# Mutating a minibinder against a phycobilisome protein

A helical protein surface that mixes nonpolar side chains with charged ones poses a problem of balance: a binder has to shield the former from water without leaving the latter short of polar partners. The target here was a phycobilisome protein from Cyanophyceae, possibly a single domain of it, and the binder was a 63-residue miniprotein.

Target sequence: MLTQLTRLSIEADGRYAKTEELQFLKSYFQSWEQRVSAYEKIRAAEAQIINRVETKLRTLDPNLFLNAAGDFTEVWRRDIVQVLRYAAAALLFNEHDHLREGLLLWHNTIAKSYQFDQTCKTTFEVMPEVIEQYLTPQEALLLHPILELNLIILG

Starting binder: MELKKLFKSKDLNKLLKKLSKVVEKYRKDVYSDGDNPVSGFDESEMRRLIKEIKTEFLKIEKK

Every structure, and every gain, loss or lack of change in binding, was estimated by computation rather than measured. A script chose the mutations, and each variant was compared with the baseline, the best design up to that point. The first baseline, the starting binder, could not be placed reliably on the target.

## F7L and E43D

The predicted outcome of F7L with E43D for engagement of the target was a loss. These mutations shrank a nonpolar side chain in the binder's N-terminal loop and an acidic one in helix 2. Neither design had a dependable binding mode, so contacts offered no explanation.

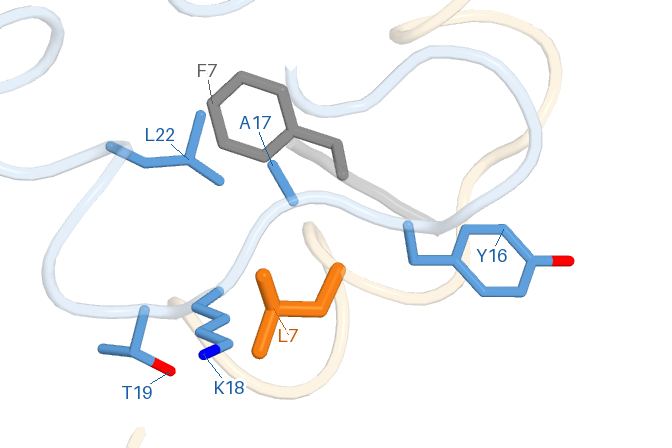
F7L near target Y16, A17 and L22, with the old binder laid onto the new pose; the old side chain is gray, the new one orange and target residues blue. Here and below, any dashes link polar atoms that lie close in one sampled model; only those that persist from model to model count as bonds in the text.

## E61L

After E61L, the binder was expected to bind more loosely. Leucine removed a negative charge near the end of helix 2, but the complex remained too uncertain to interpret.

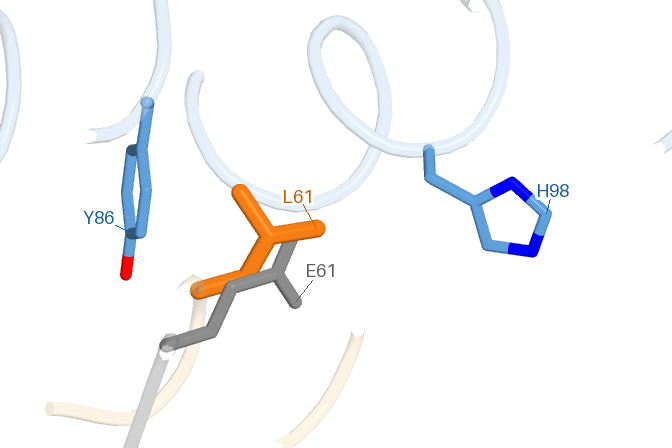
E61L with target Y86 and H98, the old binder laid onto the new pose.

## N36G and K54Q

In our computational screen, N36G with K54Q was predicted to strengthen binding. A defined complex emerged, in which Q54 of helix 2 lay against target F29, while G36, in the loop between the helices, made no consistent contact. Glycine may have eased a turn, or neutral glutamine may have suited the aromatic surface, but the effects were not separated. Both mutations entered the baseline.

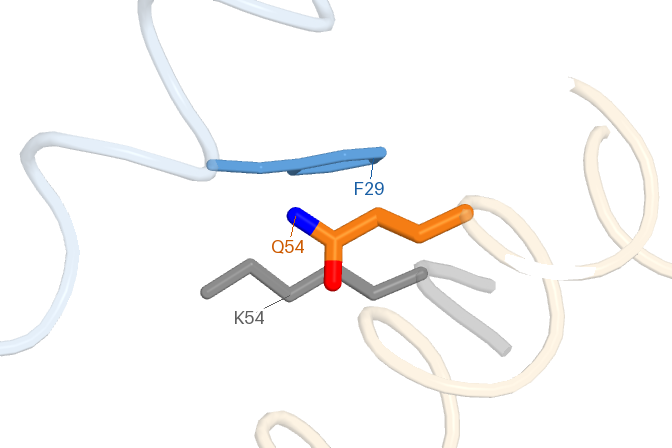
K54Q beside target F29.

## I50V

If tested, I50V would be expected to fall behind the baseline. In helix 2, valine met target F29 and W32 as isoleucine had, but with one carbon fewer. Binder M46 gained target F93, and Q54 hydrogen-bonded to the backbone of target F29, while binder F7, V23 and F41 lost target A17, M1 and W32, respectively. The smaller side chain may have shifted the binder's seating.

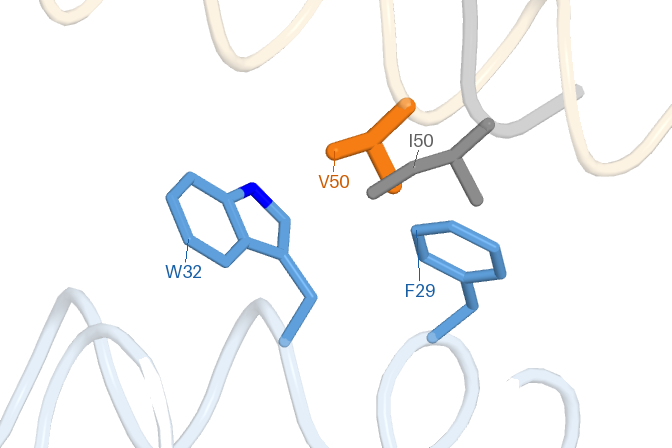
I50V beside target F29 and W32.

## E61Y

The model indicated impaired binding for E61Y. Binder E61 had rested against target T19 and formed a salt bridge with target K26; with tyrosine, the binder could not be placed reliably. Like leucine earlier, tyrosine lacked the charge for such a bridge, a plausible reason for preferring glutamate.

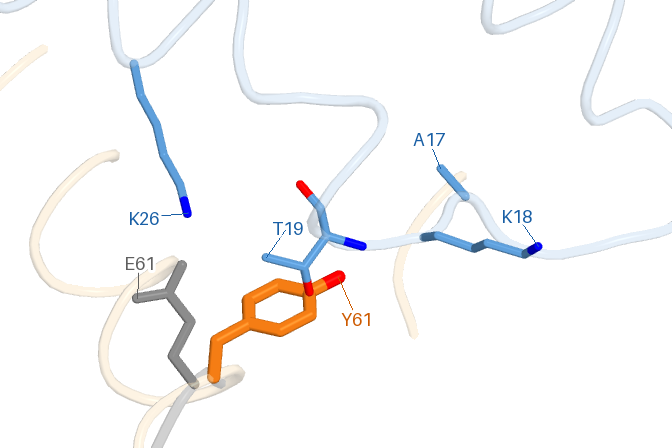
E61Y near target T19 and K26, the variant laid onto the earlier design's pose.

## L16K

For L16K, the computed outcome was a loss of engagement. This helix 1 leucine had only grazed target L25, yet lysine left the binding mode uncertain. So slight a contact explained little, although a charge here might have disturbed the binder's own nonpolar packing.

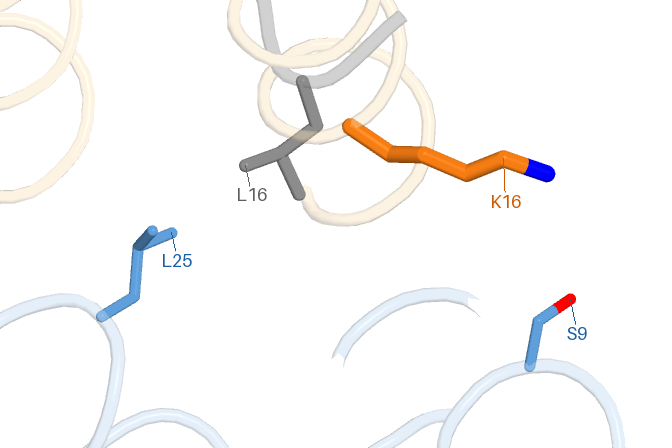
L16K near target S9 and L25, the variant laid onto the earlier design's pose.

## G34P and I50V

With G34P and I50V, the binder was predicted to hold the target more loosely. In the central loop, G34 had brushed target R85, whereas proline met target Q82. V50 kept target F29 and W32, and the surrounding contacts shifted as with I50V alone. Proline evidently did not rescue that mutation.

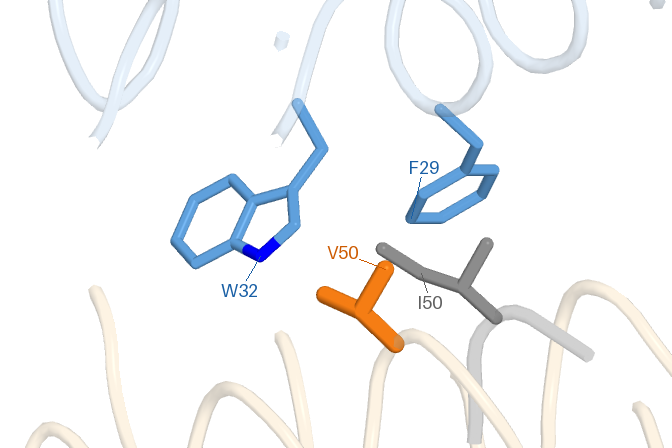
I50V, from the variant also carrying G34P, with target F29 and W32.

## I53V

The screen predicted that I53V would weaken binding greatly. I53 of helix 2 had lain against target F29, and with valine no trustworthy complex was obtained. That a single carbon mattered so much suggested a close fit against the ring.

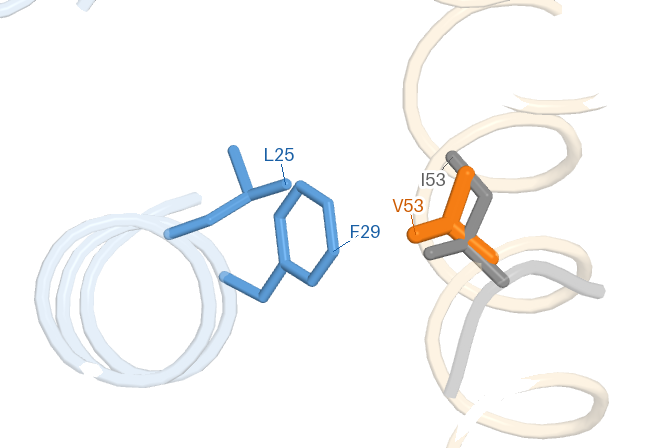
I53V near target L25 and F29, the variant laid onto the earlier design's pose.

## R27E and I60T

A test of R27E with I60T would be expected to place it far behind the baseline. R27 of helix 1 had contacted and hydrogen-bonded to target H98, while I60 of helix 2 had only skimmed target T19. The variant had no dependable binding mode. Charge reversal near target E95 was a possible cause, but the polar threonine could not be excluded.

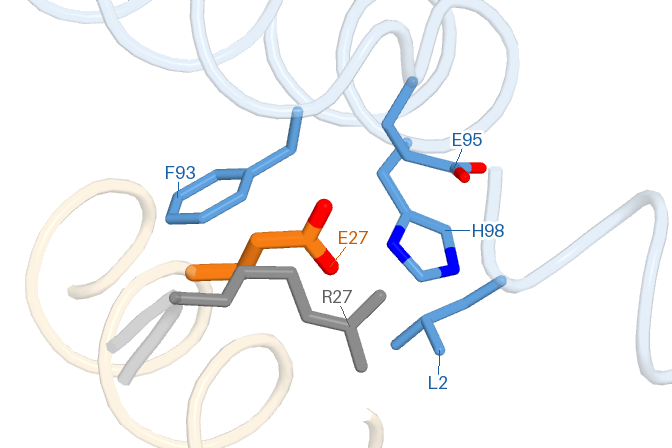
R27E with target L2, F93, E95 and H98.

## L6E

Model output for L6E pointed to severely impaired binding. In the N-terminal loop, L6 had nestled against target L8, S9 and A17, with a backbone-to-backbone hydrogen bond to A17. Glutamate left the placement unresolved, probably because this largely nonpolar patch could not compensate a carboxylate for the loss of water.

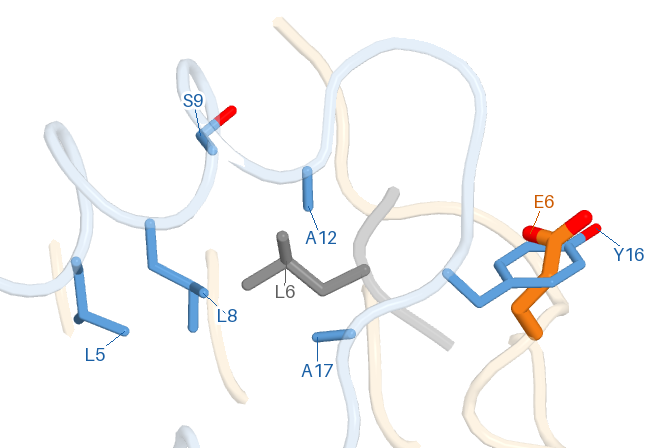
L6E near target L8, S9 and A17, the variant laid onto the earlier design's pose.

## P37Y

The predicted outcome of P37Y for engagement was an improvement. Proline, in the central loop, had made only marginal contact with target Y39. Tyrosine reached target Y39, R43, E46 and R85 and hydrogen-bonded to E46. Binder V38 also gained a backbone hydrogen bond to target Y39 and contact with target F93. A ring with a polar tip seemed well suited to this mixed aromatic and charged surface, and Y37 was carried forward.

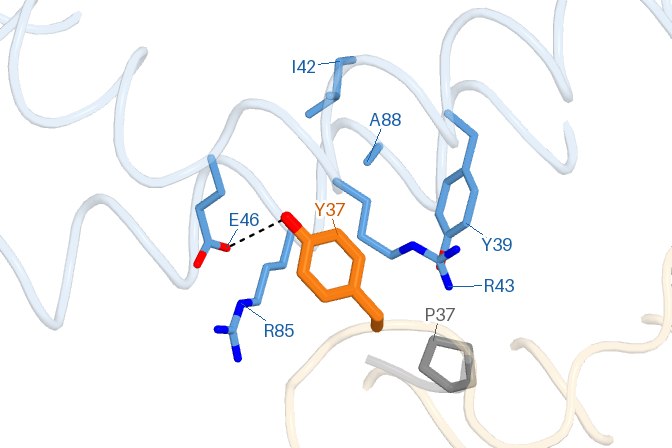
P37Y among target Y39, R43, E46 and R85, the old binder laid onto the new pose.

## R27M

After R27M, the binder was expected to bind more tightly. Methionine gave up arginine's hydrogen bond to target H98 but lay against target F93, E95 and H98, and a close approach of like charges between binder E43 and target E40 disappeared. A flexible nonpolar chain apparently served better here than the hydrogen bond. M27 joined the baseline.

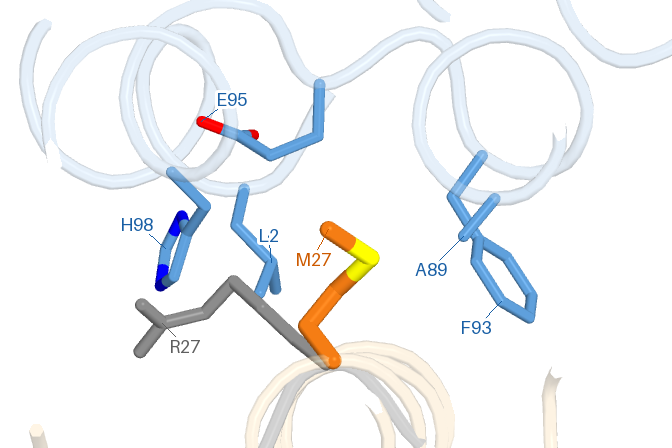
R27M beside target F93, E95 and H98.

## S20V and I50V

In the screen, S20V with I50V was predicted to weaken binding. In helix 1, V20 made fuller contact with target L2 than serine had, and V50 retained target F29 and W32. However, binder L3, F7 and F41 lost target L5, A17 and F93, respectively, and binder E43 again approached target E40. Since I50V had been unfavorable alone, S20V could not be judged separately.

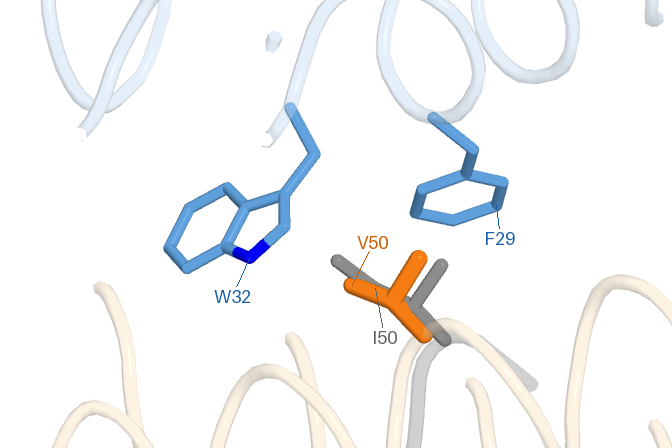
I50V, from the variant also carrying S20V, with target F29 and W32.

## L6D

If tested, L6D would be expected to trail the baseline. Aspartate kept no stable contact, forfeiting leucine's hold on target L8, S9 and A17. Binder L3 and F7 lost target L5 and A17, and binder K4 lost its salt bridge to target D13. New contacts from binder L19 and S20 to target L5, and from M27 to target A89, did not compensate. As with glutamate, an acid seemed unable to anchor this loop.

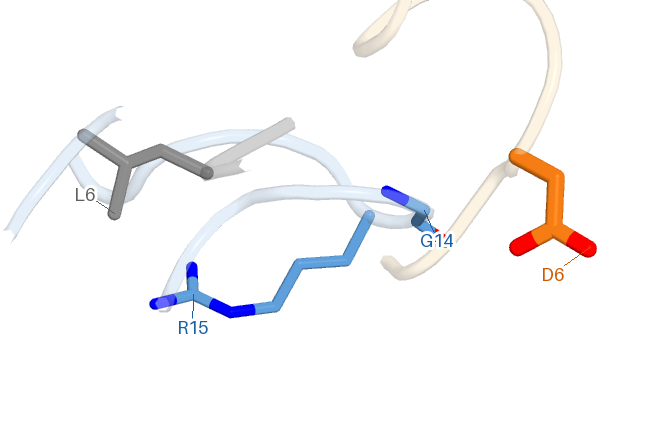
L6D with target G14 and R15, the old binder laid onto the new pose.

## L19F

The model indicated improved binding for L19F. In helix 1, phenylalanine met target M1 and F29, as leucine had, and binder E61 regained contact with target T19. The unchanged partners left the gain unexplained in detail, though the larger ring may have filled the space more completely. F19 was retained.

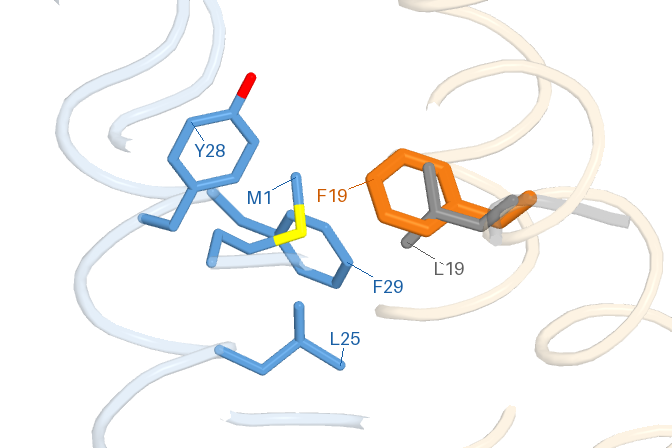
L19F among target M1, L25, Y28 and F29.

## F19A

The computed outcome of F19A was a large loss of engagement. Removing the ring that had touched target M1 and F29 left no reliable binding mode, consistent with a need for nonpolar bulk.

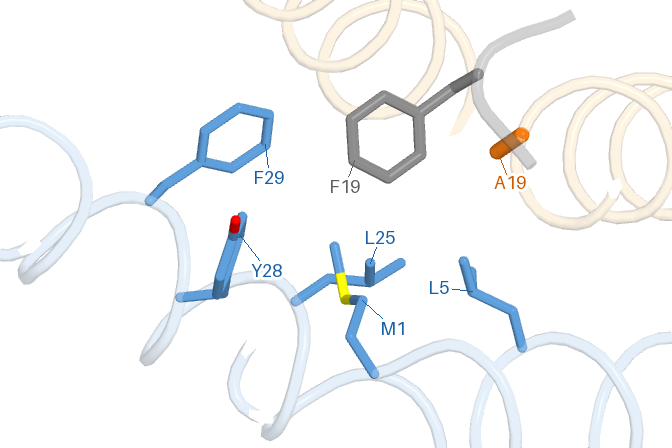
F19A near target M1, L25, Y28 and F29.

## F19E

After F19E, the binder was predicted to bind far more loosely. Glutamate still reached target F29 but not M1. Binder L16 gained target F29, while binder F57 and E61 lost target K26 and T19. Together with leucine and alanine, this suggested that the position needed both size and hydrophobicity.

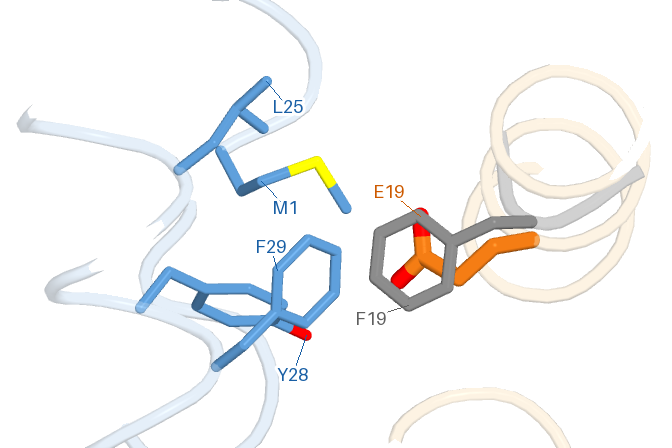
F19E among target M1, L25, Y28 and F29.

## The resulting design and what the target favored

The best design carried L19F, R27M, N36G, P37Y and K54Q. It was predicted to bind far better than the starting binder, with a confidently modelled interface.

Final binder: MELKKLFKSKDLNKLLKKFSKVVEKYMKDVYSDGDGYVSGFDESEMRRLIKEIQTEFLKIEKK

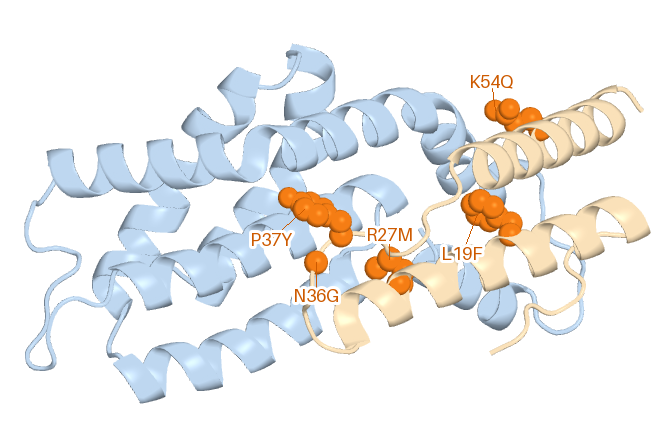
The final complex, with the target pale blue, the binder pale orange and side chains differing from the start shown as orange spheres.

The predictions favored close nonpolar coverage of target F29, which was surrounded by binder F19, I50, I53, Q54 and F57. Phenylalanine was preferred at binder position 19, and isoleucine over valine at 50 and 53. A second patch, around target F93 and H98, favored methionine at binder position 27, with binder V23, Y26, Y31 and V38 also contributing contacts that were not tested by mutation.

At the edges, the predictions favored leucine at binder position 6 against target L8, S9 and A17, tyrosine at 37 to hydrogen-bond with target E46, and glutamate at 61 to pair with target K26. G36 and Q54 were supported only as a pair. The changes to avoid, on these predictions, were smaller side chains around target F29, charges at binder positions 6, 16 and 19, and removal of the acid at 61.